# Editing a minibinder against dynein light chain

The starting design was a 75-residue minibinder modelled against a dynein light chain from Alveolata. All structures and binding outcomes here came from computation, and none was measured.

Target sequence: MESKDGKNAKIVIRNQEMPEDMRKDAEEQATKAVEMYKHVRDIADHIRRFFDSKHQPTWNCIVGRYFGSKVTYESKRYIYFSIGQLSVLLWRCA

Starting binder sequence: MSRRLRLEQRGGDEIVPELEEAAGPPIEEVVILARADPATIRAYRRAAERLRREGYNVEVEVDGDYVIMEISRRR

Structure prediction before any mutation:
């Protein structure tokens, strides 16, 4: 039963194909972004800029509460997760 | 019945937002950051016009190598 289930800003991985170091970065930067920013645009931009800087451009990022997606991504460059009430889709095209 | 965005990648890097029927809350707030190529920019501006006619607040901005589309409910 143990989980990271606190009451605020919990991360749940929905689907991923991403190396562990990149996944940790996504989780850490999403956590930082929701703590630093109120607006969804700033959250998305924070995550995207970090990944462009550390993991080579060009990353795509969608942040919102409800959306569907069908994207094509470079092998091991895809993660879909939620943080609190927000869903984050982050990927890089081949 | 409500609508949500489905974001579908077509041909290379083109991401096309479309409205689809969904069992869930309506669109509240979605931000899309994608590579800014001419086809994607045109698709996003067309989608924005469509979404605005349906009562959403939509902004599309090109910032360097990225196009930013911000959708929120206003009405």
């Amino acid at each position: 039963m143990e989980s990271k289930d606190g009451k605020n800003a919990k991360i749940v991985i929905r689907n991923q194909e991403m190396p562990e170091d990149m996944r940790k970065d996504a989780e850490e930067q999403a956590t930082k972004a929701v703590e630093m920013y109120k607006h969804v645009r700033d959250i998305a931009d924070h995550i995207r800029r970090f990944f462009d800087s550390k993991h080579q451009p060009t990353w795509n990022c969608i942040v919102g509460r409800y959306f569907g997606s069908k994207v094509t991504y470079e092998s091991k460059r895809y993660i879909y997760f939620s943080i609190g009430q927000l869903s984050v889709l982050l990927w890089r095209c081949a | 019945m409500s609508r949500r965005l489905r974001l579908e990648q077509r041909g290379g890097d083109e991401i096309v937002p479309e409205l689809e029927e969904a069992a869930g809350p309506p669109i509240e707030e979605v931000v899309i950051l994608a590579r800014a190529d001419p086809a994607t920019i045109r698709a996003y501006r067309r989608a924005a016009e469509r979404l605005r006619r349906e009562g959403y607040n939509v902004e599309v901005e090109v910032d360097g190598d990225y196009v930013i589309m911000e959708i929120s409910r206003r009405r």

The binder held the target between two strands. In its first strand, Leu5, Leu7 and Gln9 made backbone hydrogen bonds with target Gly68 and Lys70. In its third, Val31 and Leu33 paired with target Val63 and Cys61, while their side chains rested on the target helix running through Val40 to Arg48. From the fifth strand, binder Tyr66 reached target Arg48 and Asp52, and binder Glu70 formed a salt bridge with target Arg41.

Each variant was built from, and compared with, the best design so far, called the reference. All edits were to the binder.

## 1. Asp13Asn + Leu33Ile

Following Asp13Asn + Leu33Ile, predicted binding was greatly enhanced. Binder Asp13, in a loop, had only grazed target Cys93, and asparagine made no lasting contact. Ile33 kept leucine's packing on target Ala44, Asp45 and Arg48 and its backbone bond to Cys61. Isoleucine branches close to the backbone, which suits strands and may have steadied this one, but neither edit was tested alone. This variant became the reference.

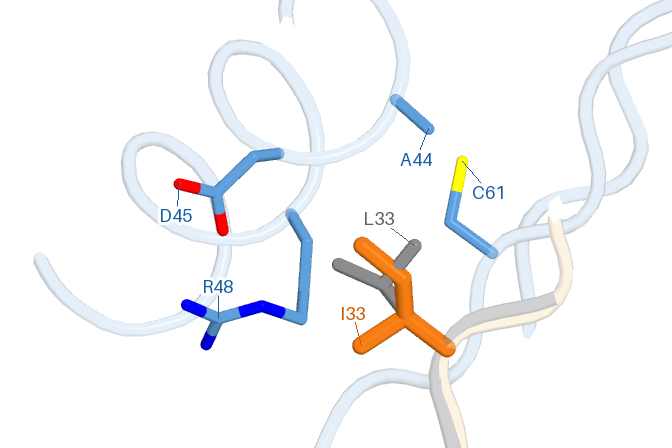
Leu33Ile beside target Ala44, Asp45, Arg48 and Cys61, with the old side chain gray, the new one orange and target residues blue. The close-ups each come from a single predicted structure, whose polar contacts are dashed; the text counts only contacts that most of the models share.

## 2. Leu5Tyr + Ala22Val

Once Leu5Tyr + Ala22Val was introduced, the modelled interaction weakened. Binder Tyr5 kept the backbone bond to target Gly68, but its ring added no packing. In the second strand, Ala22 had rested on target Tyr66, whereas the larger valine did not. Either increase in bulk could have been responsible, and both edits were dropped.

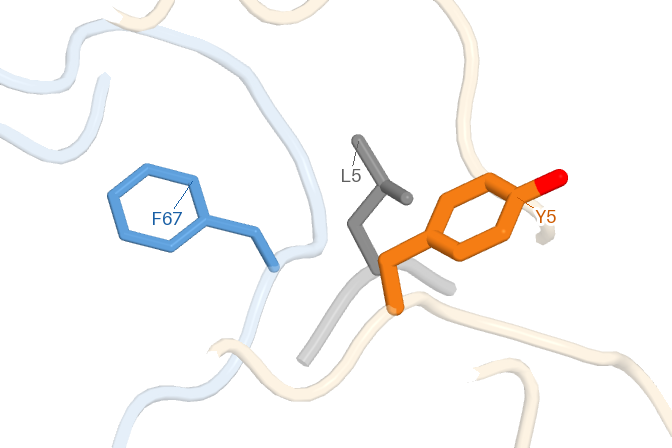
Leu5Tyr beside target Phe67.

## 3. Ile33Leu + Ile68Val

Predicted affinity following Ile33Leu + Ile68Val turned out lower. Binder Leu33 touched the same target residues as isoleucine, and Val68, in the fifth strand, still packed on target Arg41. The result fitted a preference for isoleucine at 33, although the second edit left that unproven. The reference stood.

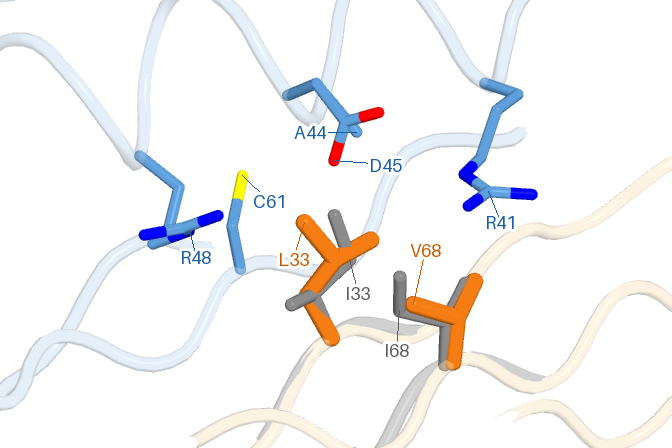
Ile33Leu + Ile68Val with target Arg41, Ala44, Asp45, Arg48 and Cys61.

## 4. Ile15Met + Tyr66Phe

Think of Ile15Met + Tyr66Phe as a neutral pair for predicted binding. In the binder's second strand, Met15 packed on target Val71, where isoleucine had only brushed target Trp91. Binder Phe66 kept its ring against target Arg48 and Thr58 but, lacking a hydroxyl, lost the hydrogen bonds to Arg48 and Asp52. Either those bonds mattered little or methionine compensated. Neither edit was kept.

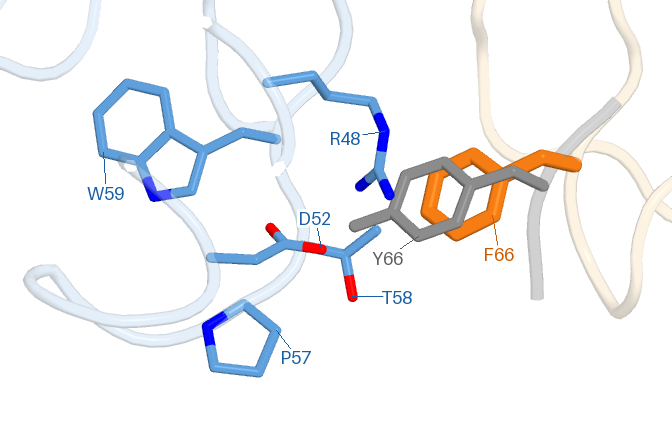
Tyr66Phe among target Arg48, Asp52, Pro57, Thr58 and Trp59.

## 5. Val31Thr + Glu61Lys

Following Val31Thr + Glu61Lys, computed binding was reduced. Binder Thr31 preserved valine's contacts and added a hydrogen bond to the backbone of target Arg41. In the fourth strand, binder Glu61 had formed a salt bridge with that arginine, which lysine could not replace. The charge reversal was a plausible cause, though a polar group against target Val40 may also have been costly. The pair was discarded.

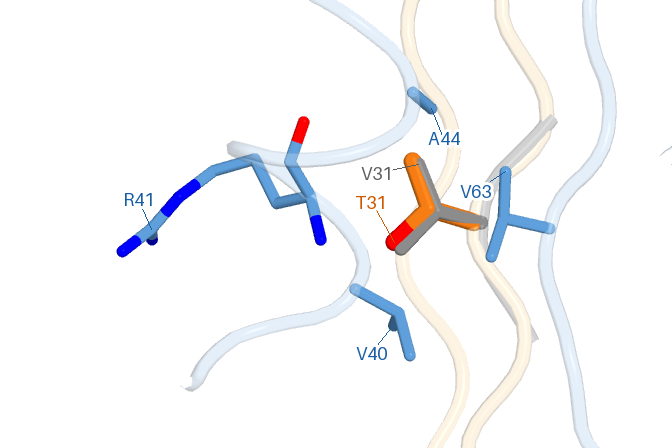
Val31Thr with target Val40, Arg41, Ala44 and Val63.

## 6. Leu5Tyr

Once Leu5Tyr was introduced alone, the predicted interaction weakened. The backbone bond to target Gly68 survived, but binder Arg4 came away from target Phe67, and binder Ala22 and Gly24 from target Tyr66. Tyrosine was therefore unfavorable even without Ala22Val, perhaps because its ring disturbed the surrounding packing. Leucine stayed.

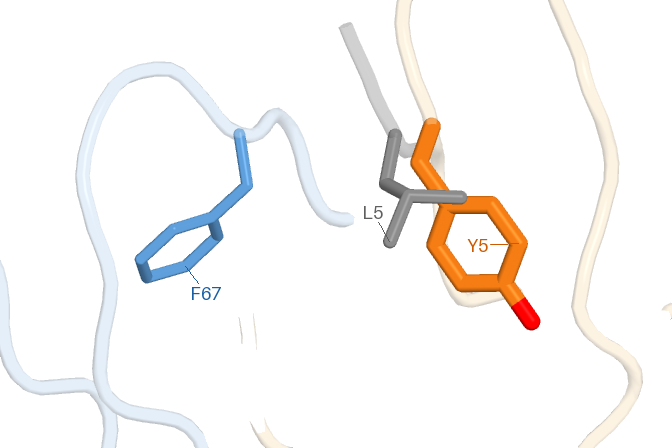
Leu5Tyr, as a single edit, near target Phe67.

## 7. Leu7Ile + Ile68Val

Predicted affinity following Leu7Ile + Ile68Val turned out higher. Binder Ile7 retained the packing on target Ile62 and the backbone bonds to Gly68 and Lys70, while binder Val68 stayed on target Arg41. Nearby, binder Gln9 gained a hydrogen bond to target Trp91. A subtle reshaping of the first strand may have helped, and both edits entered the reference.

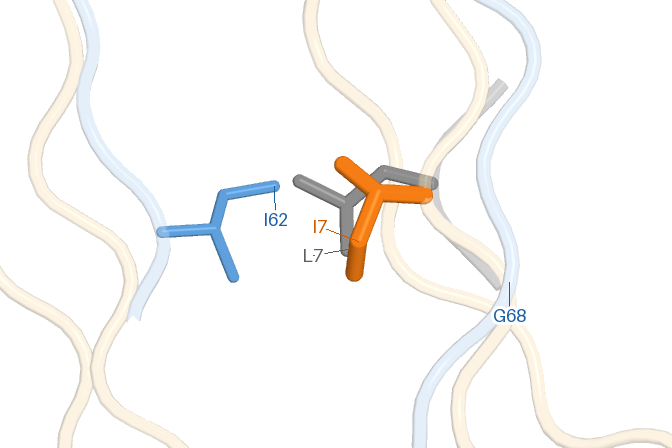
Leu7Ile beside target Ile62 and Gly68.

## 8. Ile7Leu

Think of Ile7Leu as a downgrade to predicted binding. Restoring leucine while keeping binder Val68 isolated position 7 and showed that isoleucine was preferred in this setting. Both residues touched target Ile62 and made the same backbone bonds, so their contacts did not explain the difference. The reference kept Ile7.

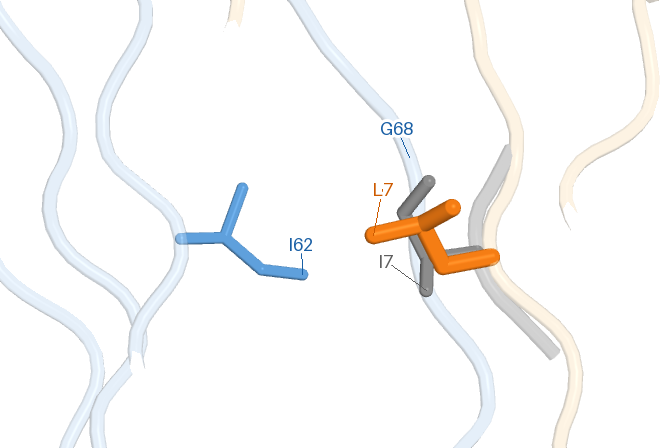
Ile7Leu beside target Ile62 and Gly68.

## 9. Tyr44His

Following Tyr44His, predicted binding was enhanced. This position lay in the binder's helix, and neither residue held any contact with the target. Elsewhere, binder Ile7 gained packing on target Phe67, while binder Ala22 and Ala23 lost their hold on target Tyr66. The benefit was presumably indirect, through the binder's own fold. His44 was carried forward.

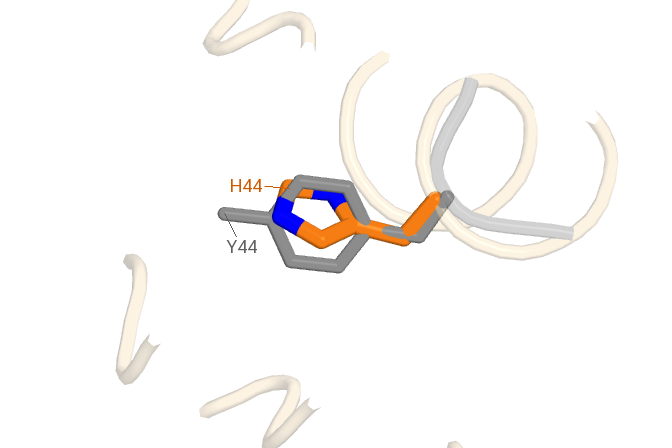
Tyr44His, with no target residue close enough to be drawn.

## 10. Arg35Pro + Glu70Lys

Once Arg35Pro + Glu70Lys was introduced, the modelled interaction weakened sharply. In the binder's third strand, Pro35 packed on target Thr58 and Asn60 but lost the backbone hydrogen bond to Asn60 and the contact with Cys93. Binder Lys70 gave up both the packing and the salt bridge with target Arg41, and a new bridge from binder Asp63 did not rescue the variant. Either edit could have done the damage, and neither was kept.

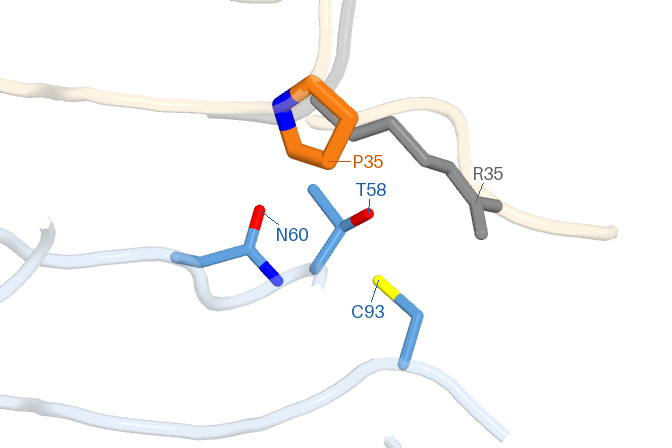
Arg35Pro with target Thr58, Asn60 and Cys93.

## 11. Leu5Ile + Arg6Gln

Predicted affinity following Leu5Ile + Arg6Gln turned out essentially unchanged. Binder Ile5, aliphatic like leucine, kept the backbone bond to target Gly68. Binder Gln6 packed on Gly68 as arginine had, and also touched target Ser69 and hydrogen-bonded to its backbone. The extra contact brought no net gain, so the reference remained.

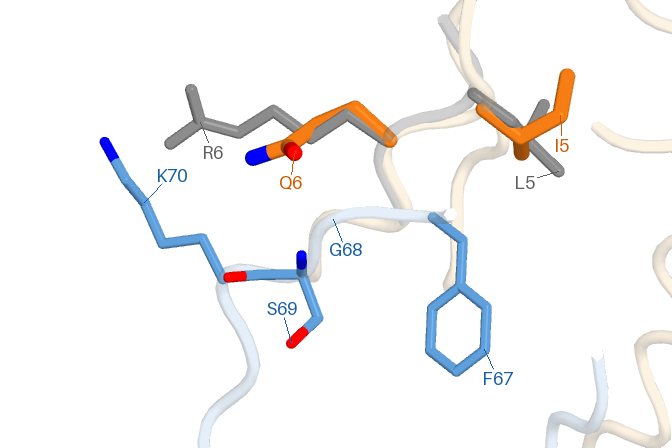
Leu5Ile + Arg6Gln along target Phe67, Gly68, Ser69 and Lys70.

## 12. Ile7Leu + Ile15Leu

Think of Ile7Leu + Ile15Leu as an upgrade to predicted binding. Binder Leu7 kept target Ile62 and traded Phe67 for Trp91. Binder Leu15 stayed on Trp91 but left target Asn60, and binder Arg4 gained a hydrogen bond to the backbone of target Phe67.

Ile7Leu alone had been unfavorable in variant 8, so context evidently mattered. The two leucines may have fitted together around the tryptophan, although Leu15 could have supplied the whole gain, and binder His44 was now present too. This became the reference.

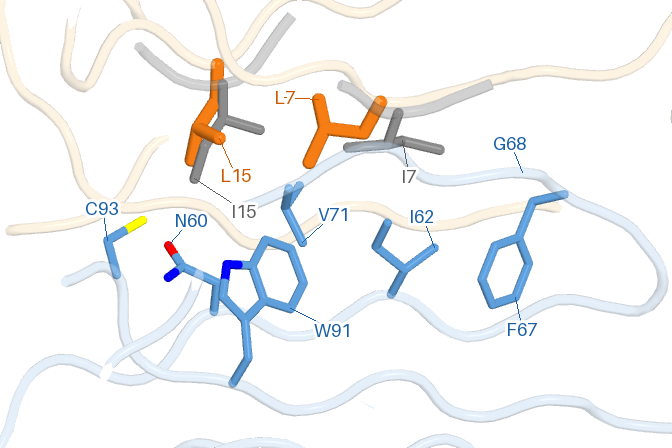
Ile7Leu + Ile15Leu with target Asn60, Ile62, Phe67, Gly68, Val71, Trp91 and Cys93.

## 13. Arg4His + Glu70Lys

Following Arg4His + Glu70Lys, computed binding was greatly reduced. Binder Arg4 had stretched across target Tyr66, Phe67 and Gly68, whereas the shorter histidine touched only Tyr66 and lost the hydrogen bond. Binder Lys70 again abandoned target Arg41. Two large losses now shared this charge reversal, which made it a strong suspect, though it was never tested alone. Both edits were dropped.

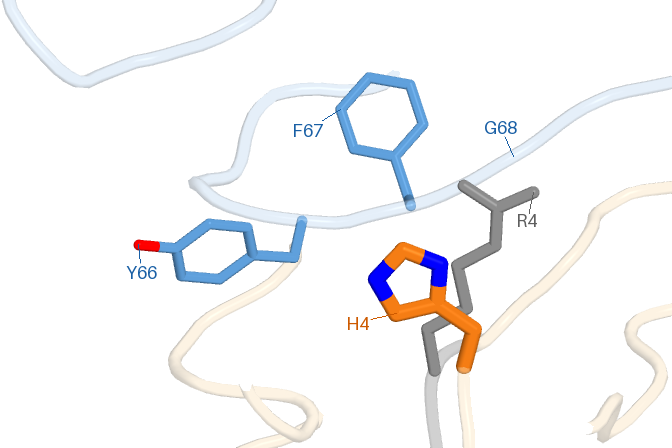
Arg4His beside target Tyr66, Phe67 and Gly68.

## 14. Glu8Asp + Gly24Asp

Once Glu8Asp + Gly24Asp was introduced, the predicted interaction weakened. Binder Glu8 had packed on target Lys70, which the shorter aspartate hardly reached. In a binder loop, Gly24 had skimmed target Tyr66, and Asp24 made no stable contact. Lost reach or lost loop flexibility could each explain the decline. The reference was retained.

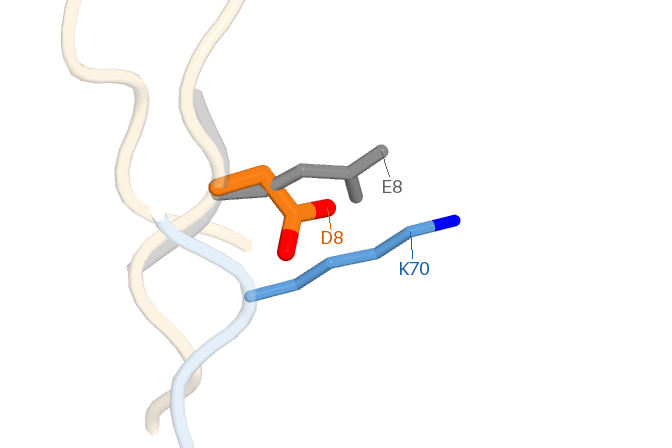
Glu8Asp beside target Lys70.

## 15. Leu15Trp + Ile32Tyr

Predicted affinity following Leu15Trp + Ile32Tyr turned out far lower. Binder Trp15 spread beyond target Trp91 onto Val71, Thr72 and Cys93, while binder Tyr32, in the third strand, still met target Ile62. Yet binder Arg4, Glu8 and Gln9 all lost contacts, and binder Arg6 sat near the like-charged target Lys70. One or both rings probably crowded the first strand, outweighing the added packing. Neither was kept.

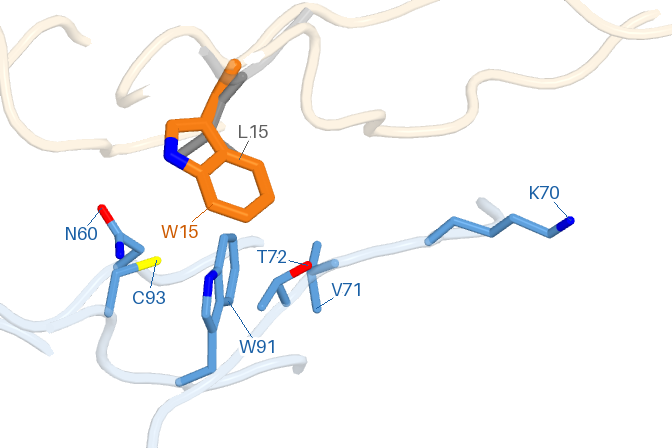
Leu15Trp with target Asn60, Lys70, Val71, Thr72, Trp91 and Cys93.

## 16. Glu28Pro

Think of Glu28Pro as a neutral edit for predicted binding. Proline, in a binder loop, still packed on target Arg65 but could not keep glutamate's salt bridge to it. That bridge apparently contributed little, or a stiffer loop made up for it. Glu28 stayed in the reference.

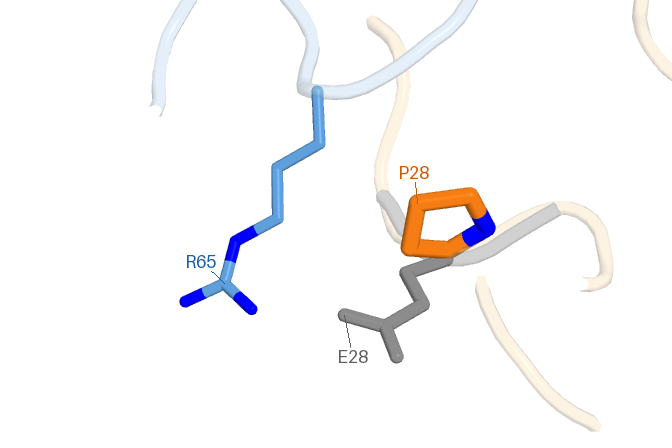
Glu28Pro beside target Arg65.

## 17. Ile33Pro + Arg35Ala

Following Ile33Pro + Arg35Ala, predicted binding was greatly reduced, and the binder could not be placed reliably, leaving no new contacts to interpret. Binder Ile33 had paired with target Cys61 and packed on the target helix, while binder Arg35 had met target Thr58 and Asn60. Proline lacks a backbone NH and probably disrupted the strand pairing, though losing the arginine side chain may have contributed. The pair was discarded.

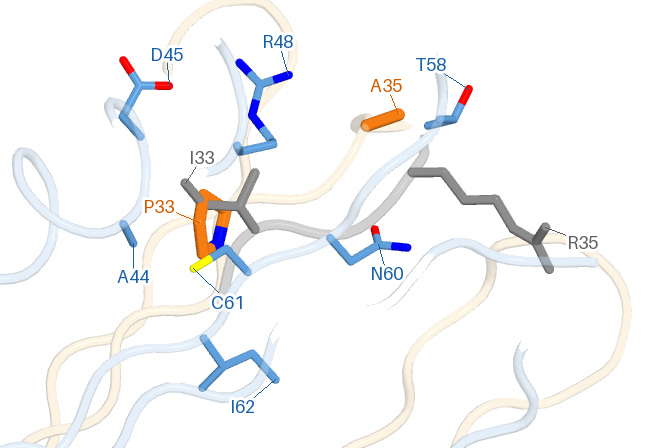
Ile33Pro + Arg35Ala with target Ala44, Asp45, Arg48, Thr58, Asn60, Cys61 and Ile62.

## 18. Leu5Gln

Once Leu5Gln was introduced, the modelled interaction weakened sharply and the binder shifted position. Binder Gln5 lost the backbone bond to target Gly68 and only grazed Val71, while binder Arg4 let go of target Tyr66 and Phe67. Since tyrosine had also fared poorly here and isoleucine had been tolerated alongside Arg6Gln, an aliphatic side chain seemed to hold this strand in place. Leu5 was retained.

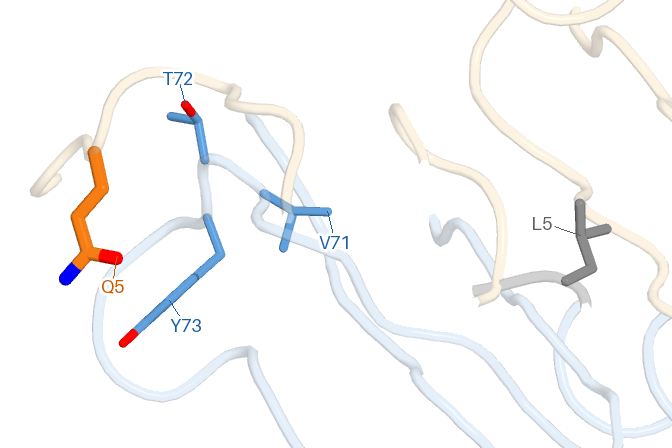
Leu5Gln near target Val71, Thr72 and Tyr73, with the old binder laid onto the new pose.

## The final design

The best design was variant 12, which had a confidently modelled interface and was predicted to bind far better than the start. It carried Asp13Asn + Ile15Leu + Leu33Ile + Tyr44His + Ile68Val, with position 7 back at leucine.

Final binder sequence: MSRRLRLEQRGGNELVPELEEAAGPPIEEVVIIARADPATIRAHRRAAERLRREGYNVEVEVDGDYVVMEISRRR

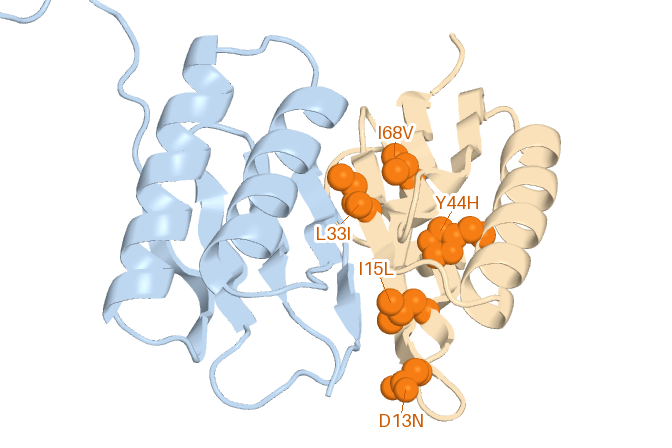
The whole final complex, with the target pale blue, the binder pale orange and side chains that differ from the start as orange spheres.

## What this target wants from a binder

The predictions favored two well-paired strands: binder positions 5, 7 and 9 against target Gly68 and Lys70, and binder positions 31 and 33 against target Val63 and Cys61. These positions mostly suited aliphatic side chains, with leucine or isoleucine at 5, valine at 31 and probably isoleucine at 33. Near target Ile62 and Trp91, the best combination was leucine at binder 7 and 15 with isoleucine at 32, though the choice at 7 depended on context.

Around that core, the predictions favored glutamates at binder 61 and 70 facing target Arg41, and long side chains at binder 4 and 8, although this evidence came from paired edits. Binder 66 kept an aromatic ring on target Arg48 and Thr58 in every variant with a reliable pose, and histidine beat tyrosine at binder 44, away from the interface.

The predictions argued against tyrosine or glutamine at binder 5, paired bulky rings at 15 and 32, lysines in place of the glutamates facing target Arg41, and proline in the third strand. Extra contacts alone were a poor guide, and the favored designs were those that preserved strand pairing and charge complementarity.